# Mutating a minibinder against ribosomal protein bS6

The binder covers a face of bS6, a small ribosomal subunit protein from Arcobacter, made of β-strands with a loop on one side and a helix on the other. Nonpolar and charged side chains mingle across this surface.

Target sequence: MSKIKHYETMFILKPTLTEEETVAQIENIRAIIEKNGGEIAAFENVGIKELAYEIEKCKRGYYYVIYFRGNPSGIAEIERNYRINENLIRFIFIKYDSKKEVASWTKMSEEAAKKASK

Starting binder, a 94-residue minibinder: GEKTVIFRLKEQPIDDLIEKLKKGAREVIIIFLDKPDDEENRFLFLEGLKLAQEYGVEEVIIVDKKSGEMKIDLKKKPVNPSIVWNEVVEKANQ

Here is the predicted structure of the unmutated complex.
């Protein structure tokens, strides 16, 4: 029997996306997470950053973080959708398991939610 | 392959680390070239430590000019890179 786990995903979108395209991509990513049983707890727009080195001919990228809860059974499909998305130049998923890790996840997600309250 | 692999954040592409890890490594040294507490450093650190674990690296040494070295033992169980990151930042801010 699977338990709900706490996840963070940090991803970088191509800098060539317009503002409207970026919003659409973020909504698509949120939808992929929710469709696969994820409950989004917080979202953080980190901003555009100059990359220390070129990734897929991009010298800059839009950085985002999503904190979500979900069943581990849905994570593989979320990752698959990330891998095929040409607008995601890099990404990572972090699972938080122990009580100490979940406490850290909770603090970080609450901080992200405060920044996003507009 | 190399017994010890060095990964300098913001200087070396992650693909360089991957190529070296494919050849085998026992130890990875992750080096901060500037203040650790920054989002690009966080992303690169999370990637580097996660890859080191996936490739079976036994030990990671984290180096920061100000706070010195921190050793992470990977032989017995995996670590959460984000939790290690928090410890790195906390130490650097002392």
């Amino acid at each position: 029997m699977s338990k709900i786990k706490h996840y963070e995903t940090m991803f970088i979108l191509k800098p060539t996306l317009t503002e409207e395209e970026t919003v659409a991509q973020i909504e698509n990513i949120r939808a992929i997470i929710e469709k696969n049983g994820g409950e989004i707890a917080a979202f953080e727009n980190v901003g555009i950053k100059e990359l220390a080195y070129e990734i897929e001919k991009c010298k800059r990228g839009y950085y985002y973080v999503i904190y979500f809860r979900g069943n581990p059974s849905g994570i593989a499909e979320i990752e698959r959708n990330y891998r095929i998305n040409e607008n995601l130049i890099r990404f990572i998923f972090i699972k938080y398991d122990s009580k100490k890790e979940v406490a850290s996840w909770t603090k970080m997600s609450e901080e992200a939610a405060k920044k996003a309250s507009k | 392959g190399e017994k010890t692999v060095i990964f300098r954040l913001k200087e070396q592409p992650i693909d360089d680390l991957i190529e070296k890890l494919k050849k085998g490594a026992r130890e990875v040294i992750i080096i901060f070239l500037d203040k650790p507490d920054d989002e690009e450093n966080r992303f690169l650190f999370l990637e580097g430590l996660k890859l080191a674990q996936e490739y079976g690296v036994e030990e990671v040494i984290i180096v920061d000019k100000k706070s010195g070295e921190m050793k992470i033992d990977l032989k017995k169980k995996p670590v959460n890179p984000s939790i290690v990151w928090n410890e790195v930042v906390e130490k650097a801010n002392q």

The binder's second helix lies across the strands, and its third meets the target's helix. Each variant is built on the template, the best design so far, and compared with it. All structures and binding effects here are computed estimates that only experiments could confirm.

## Asp15Glu

Asp15, in the binder's first helix, has no steady contact with the target. If it becomes glutamate, predicted binding stays comparable. The longer side chain forms a salt bridge with target Arg90, but binder Glu47 already pairs with that arginine, so another partner may add little. The template is unchanged.

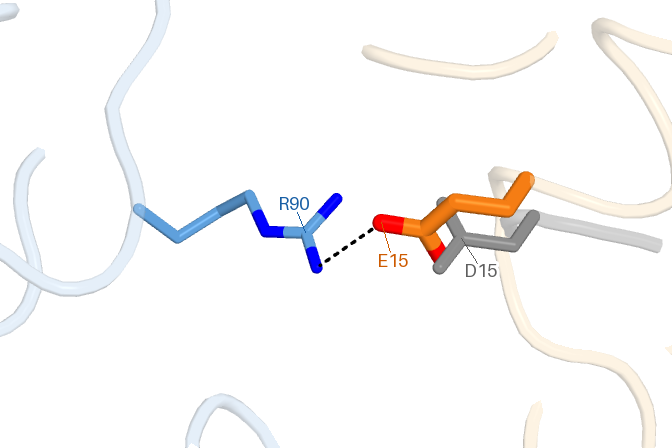
Asp15Glu beside target Arg90, with the old side chain gray, the new one orange and target residues blue. Throughout, dashed lines are the polar contacts of just the one model drawn; the text goes by what most predictions agree on, which may be fewer bonds.

## Ile72Leu+Trp85Tyr

Neither Ile72, in the binder's fourth strand, nor Trp85, in its third helix, steadily touches the target. In the prediction, the pair of mutations appears to boost binding. The new residues make no steady contact either, so the interface does not explain the gain. This variant becomes the template.

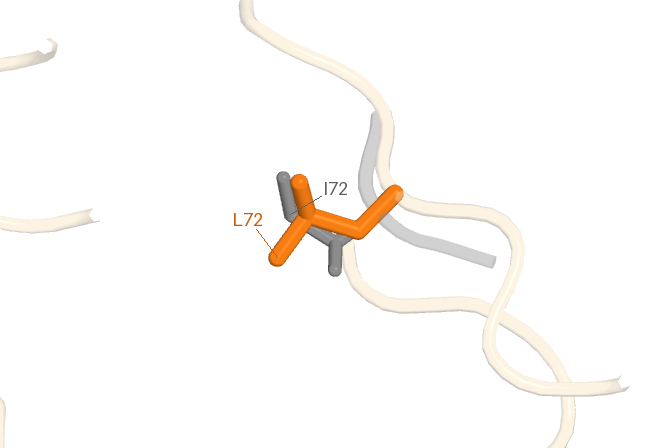
Ile72Leu, with no target residue near enough to be drawn.

## Glu40Leu+Lys50Trp

Both positions are in the binder's second helix. Glu40 rests against target Leu51 and Ala52 and hydrogen-bonds to the Ala52 backbone. Lys50 lies against target Ile92 and hydrogen-bonds to the Phe93 backbone.

The computed effect is strongly detrimental, and the binder has no reliable placement. Leucine cannot hydrogen-bond through its side chain, and tryptophan is much bulkier than lysine; either could be responsible.

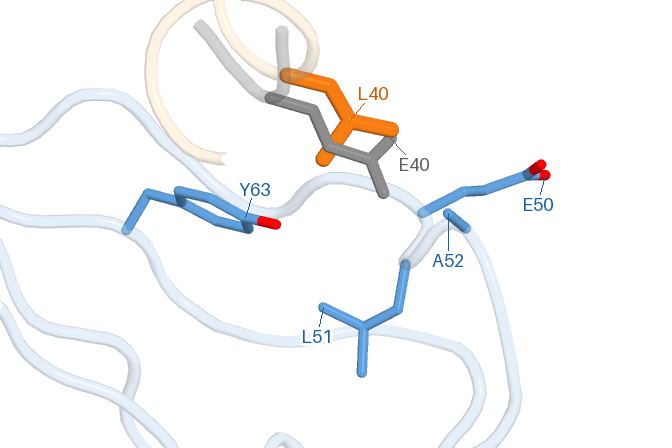
Glu40Leu with target Glu50, Leu51, Ala52 and Tyr63.

## Phe43Leu+Lys50Ala

Binder Phe43 sits mid-interface among target Met10, Ile12, Tyr63, Arg90, Phe91 and Ile92, while Lys50 reaches Ile92 and Phe93. Against the template, this variant is predicted to be a far weaker binder, with no convincing bound arrangement. Both side chains shrink, which plausibly leaves nonpolar target surface poorly covered.

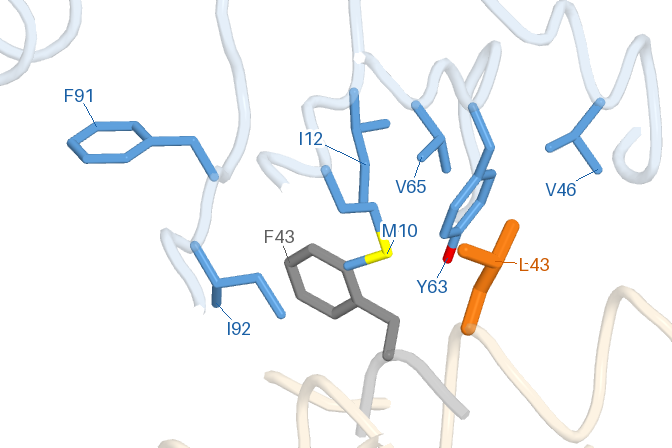
Phe43Leu among target Met10, Ile12, Tyr63, Phe91 and Ile92.

## Pro13Ser+Glu40Asp+Phe43Leu

Pro13, in a binder loop, leans on target Tyr53. Glu40 holds the same target loop at Ala52, and Phe43 covers the central patch. Predicted affinity falls sharply, and the docking becomes uncertain. Serine frees a backbone that proline restrains, aspartate has less reach, and leucine lacks a flat ring, but their effects cannot be separated.

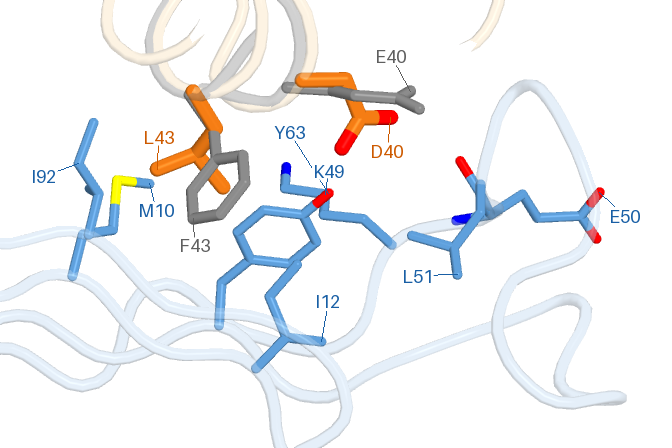
Phe43Leu and Glu40Asp, overlaid on the earlier design's pose, near target Met10, Leu51, Tyr63 and Ile92.

## Phe43Ile+Leu44Ile+Ile83Leu

Next to binder Phe43, Leu44 touches target Tyr53; in the third helix, Ile83 touches target Glu101. These mutations are expected to weaken the interaction greatly, and no dependable complex emerges. All remain hydrophobic, so shape is the likely issue. Isoleucine also branches close to the backbone, which suits a helix less well than leucine does.

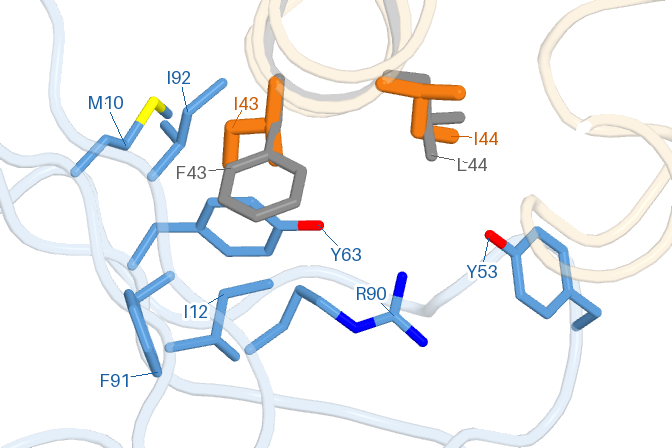
Phe43Ile and Leu44Ile, overlaid on the earlier design's pose, near target Met10, Ile12, Tyr53 and Tyr63.

## Lys10Pro+Glu40Asp+Phe43Tyr

Binder Lys10, in a loop, and Glu40 both contact target Ala52, and Phe43 lies on the strands. With these mutations, modelled binding is much poorer and the binder's position is unresolved. Tyrosine keeps the ring but may push a hydroxyl into nonpolar surroundings. The rigid proline or shorter acid could equally be at fault.

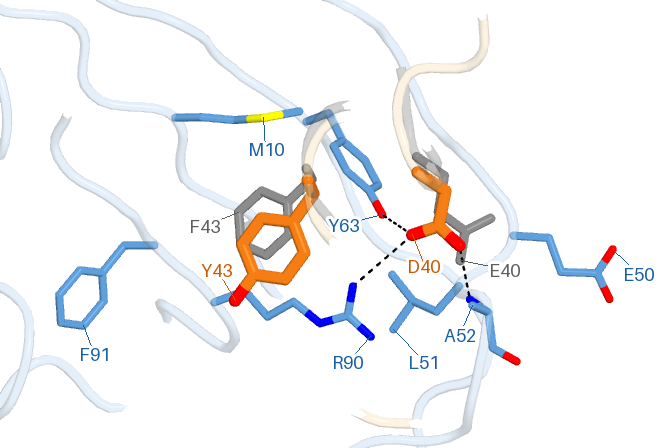
Phe43Tyr and Glu40Asp with target Met10, Ala52, Tyr63, Arg90 and Phe91.

## Glu40Ser+Leu46Ile

Binder Glu40 grips the target loop at Leu51 and Ala52, while Leu46, further along the helix, rests on target Ile94. The pair appears to compromise predicted binding.

Ser40 loses the loop and only grazes target Tyr63. Ile46 touches target Ile92 as well as Ile94, and binder Ser82 gains Ile94, but binder Leu44 leaves Tyr53 and Lys50 stops resting on Ile92. The added contacts apparently do not repay the lost ones.

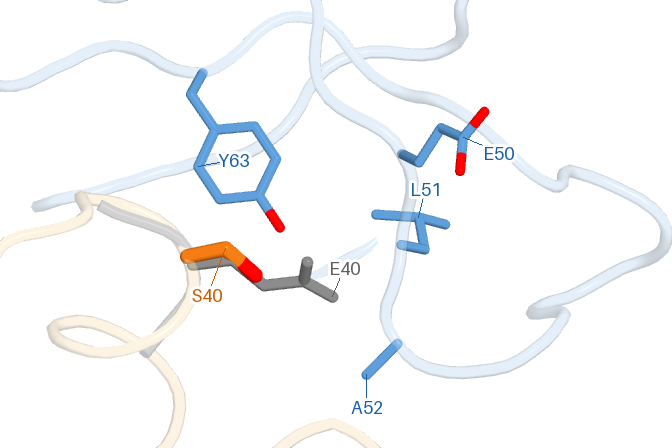
Glu40Ser with target Glu50, Leu51, Ala52 and Tyr63.

## Ile14Leu+Glu40Arg+Ile83Thr

Binder Ile14 hydrogen-bonds through its backbone to target Tyr53, Glu40 bonds to Ala52, and Ile83 touches Glu101. The computed verdict is severely detrimental, with no settled binding mode. Arginine cannot accept a hydrogen bond as glutamate does, a plausible cause, although the other mutations may contribute.

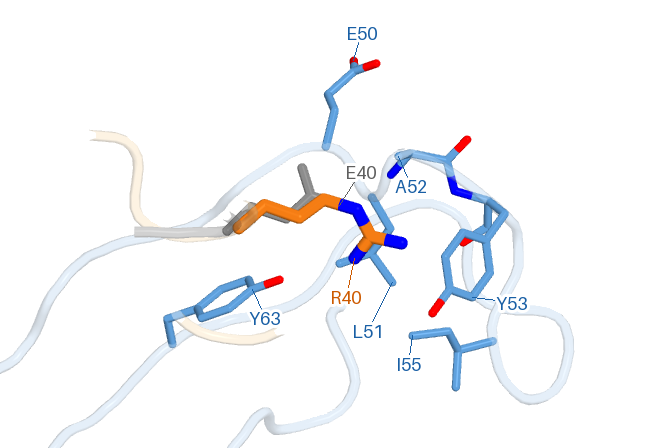
Glu40Arg, overlaid on the earlier design's pose, near target Glu50, Leu51, Ala52 and Tyr53.

## Gln12Met+Leu46Gln

Gln12, in a binder loop, just brushes target Tyr53, and Leu46 covers target Ile94. This variant is predicted to bind far more weakly than the template and cannot be placed with confidence. A polar amide is probably a poor partner for isoleucine, though the methionine's part is unknown.

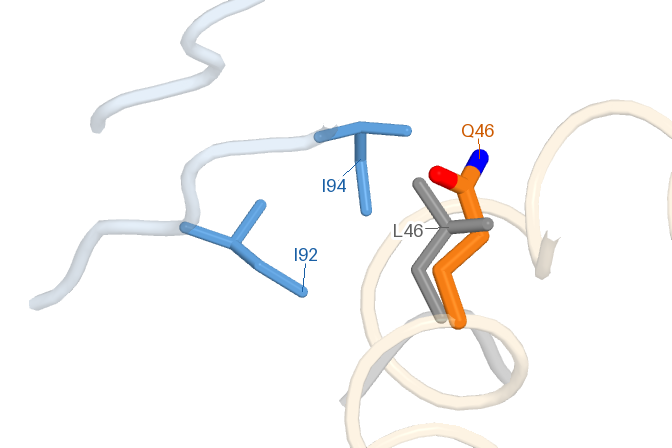
Leu46Gln, overlaid on the earlier design's pose, near target Ile92 and Ile94.

## Glu39Phe

Glu39, early in the binder's second helix, lies against target Met10 and Val46. Predicted affinity goes up. Phe39 keeps both contacts and adds target Tyr63 and Val65. The gain belongs to this single mutation, probably because a nonpolar ring replaces a charge on a hydrophobic patch. Phe39 joins the template.

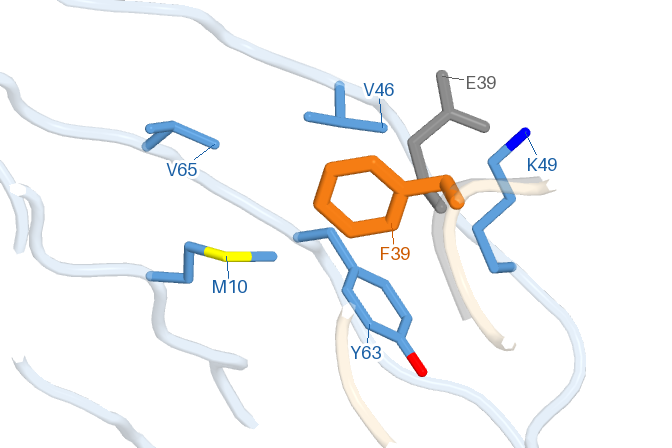
Glu39Phe with target Met10, Val46, Lys49, Tyr63 and Val65.

## Glu40Asp+Leu46Ile+Ile83Glu

Binder Glu40 holds target Leu51 and Ala52, Leu46 touches Ile94, and Ile83 touches Glu101. Together the mutations are expected to weaken the interaction greatly.

Asp40 hydrogen-bonds to target Tyr63 instead of the loop. Ile46 again adds target Ile92, and binder Ser82 gains Ile94, while binder Lys50 loses Ile92. Glu83 stays against target Glu101 and bonds to Ser104, which binder Asn86 gives up. The new hydrogen bonds thus only replace old ones, and the neighboring acids may repel.

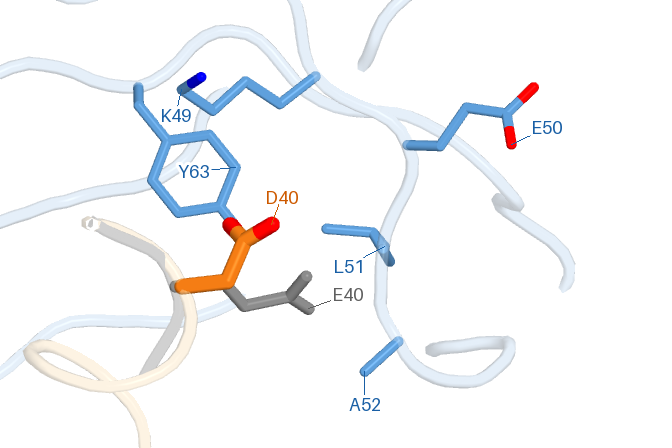
Glu40Asp with target Lys49, Glu50, Leu51, Ala52 and Tyr63.

## Leu46Phe

Binder Leu46 sits against target Ile94. If it becomes phenylalanine, modelled binding is poorer. The ring keeps Ile94 and reaches target Met10, and binder Pro81 also meets Ile94. These extra contacts do not explain the decline; perhaps the ring fits the space less comfortably than leucine.

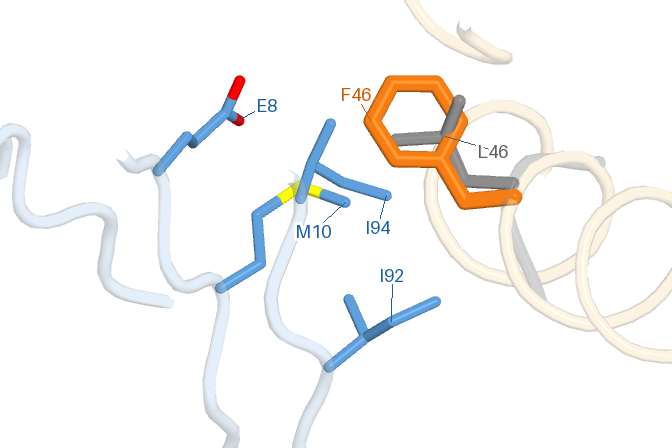
Leu46Phe with target Glu8, Met10, Ile92 and Ile94.

## Lys10Phe+Ser82Ile+Ile83Lys

Binder Lys10 touches target Ala52. In the third helix, Ser82 nestles against target Tyr96 and hydrogen-bonds to it, while Ile83 meets Glu101. The combination appears to compromise predicted binding severely, leaving no trustworthy pose. Isoleucine at 82 removes a hydroxyl and adds bulk, which may matter, but no mutation is tested separately.

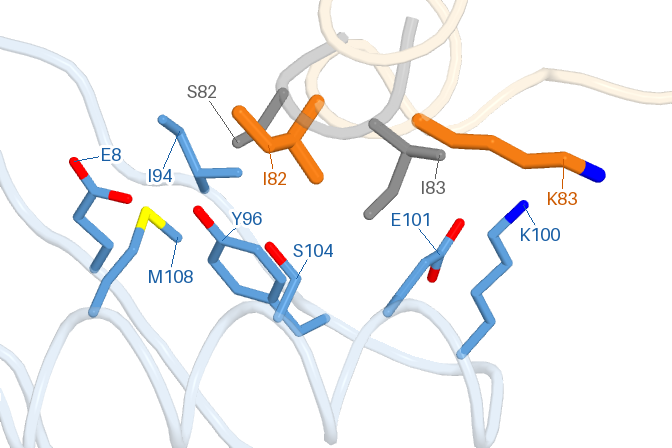
Ser82Ile and Ile83Lys with target Tyr96, Lys100, Glu101 and Ser104.

## Arg42Phe+Glu47Arg

Binder Arg42 forms a salt bridge with target Glu8, and Glu47 forms one with target Arg90. The computed effect is strongly detrimental, and the binder finds no definite position. Neither charge pair can survive, and Arg47 would face another arginine, so lost charge complementarity is a likely cause.

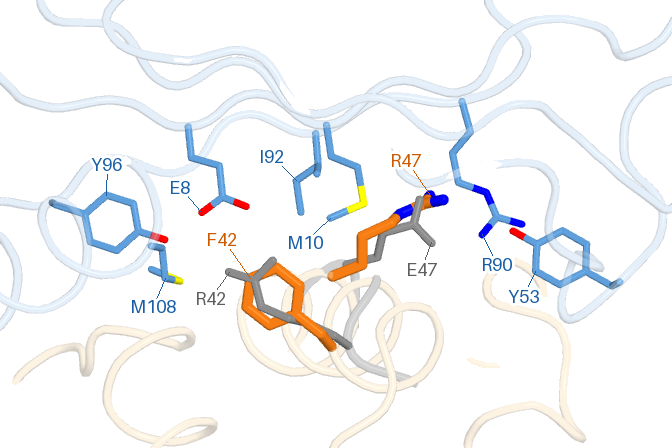
Arg42Phe and Glu47Arg with target Glu8, Met10, Arg90 and Ile92.

## Glu47Tyr+Asn80Leu+Ser82His

Binder Glu47 pairs with target Arg90, and Ser82 bonds to Tyr96. Asn80, in a binder loop, touches target Tyr96 and Glu101 and hydrogen-bonds to Glu101 and the Lys95 backbone.

Compared with the template, the variant is predicted to be a much weaker binder, and its docking is unreliable. Losing the charge at 47 and the amide at 80 could each hurt, and histidine may crowd the serine's site.

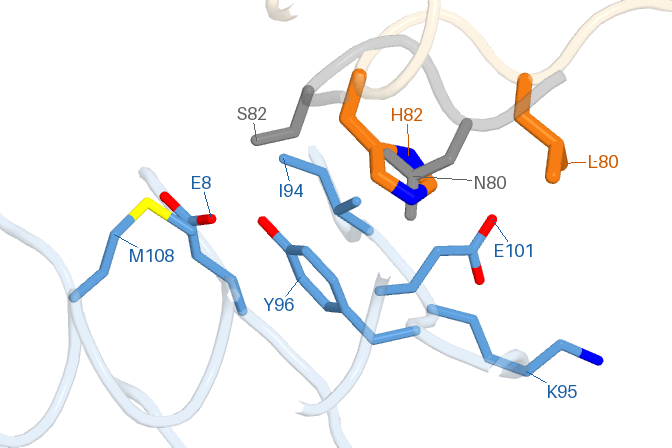
Ser82His and Asn80Leu with target Ile94, Lys95, Tyr96 and Glu101.

## Lys3Glu+Glu27Arg+Phe39Ile

Binder Lys3, in a loop, and Glu27, in the second strand, make no steady target contact. Phe39 covers target Met10, Val46, Tyr63 and Val65. Predicted affinity rises, and the variant becomes the template.

Ile39 keeps Met10, Val46 and Tyr63, and trades Val65 for target Lys49. The patch therefore seems to accept a nonpolar side chain without a ring. Glu3 and Arg27 remain out of contact but could act indirectly, so isoleucine alone cannot take the credit.

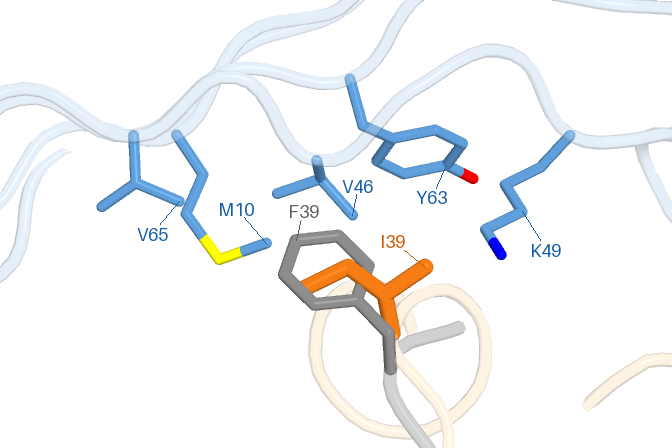
Phe39Ile with target Met10, Val46, Lys49, Tyr63 and Val65.

## What this target wants from a binder

The best design carries Lys3Glu+Glu27Arg+Glu39Ile+Ile72Leu+Trp85Tyr. It is predicted to bind far better than the starting binder, with a confidently modelled interface.

Final binder: GEETVIFRLKEQPIDDLIEKLKKGARRVIIIFLDKPDDIENRFLFLEGLKLAQEYGVEEVIIVDKKSGEMKLDLKKKPVNPSIVYNEVVEKANQ

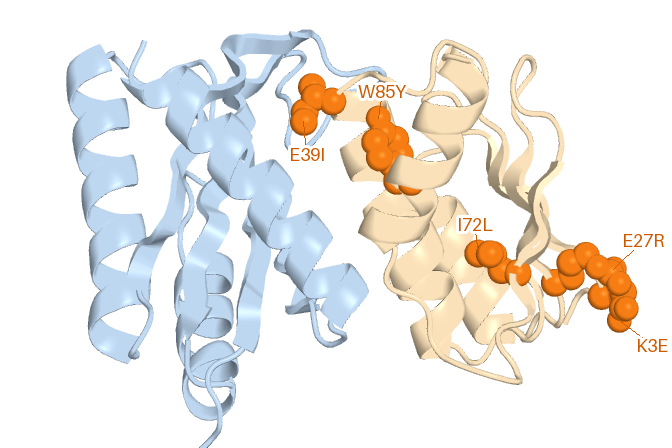
The final complex, with the target pale blue, the binder pale orange and side chains that differ from the start as orange spheres.

The predictions favor nonpolar side chains on the binder's second helix where it crosses the target's strands. Position 39 suits isoleucine or phenylalanine over target Met10, Val46 and Tyr63. Phe43 fills the center, and Leu46 covers target Ile94, where the larger phenylalanine fares worse.

Around this core, they favor keeping polar groups with the right charge and reach. Binder Glu40 and Lys50 bond to the target backbone at Ala52 and Phe93, while Arg42 and Glu47 pair with target Glu8 and Arg90. At one edge, binder Lys10, Pro13 and Ile14 hold target Ala52 and Tyr53. At the other, binder Asn80, Ser82, Ile83 and Asn86 meet target Lys95, Tyr96, Glu101 and Ser104.

The predictions argue against replacing Glu40 or Phe43, even with close relatives, and against removing the charge pairs or altering the residues at 80, 82 and 83. These positions only ever change alongside others, so their individual importance is an inference. Added contacts are no guarantee of better predicted binding: the clearest gain comes from matching a hydrophobic patch while leaving the surrounding polar residues in place.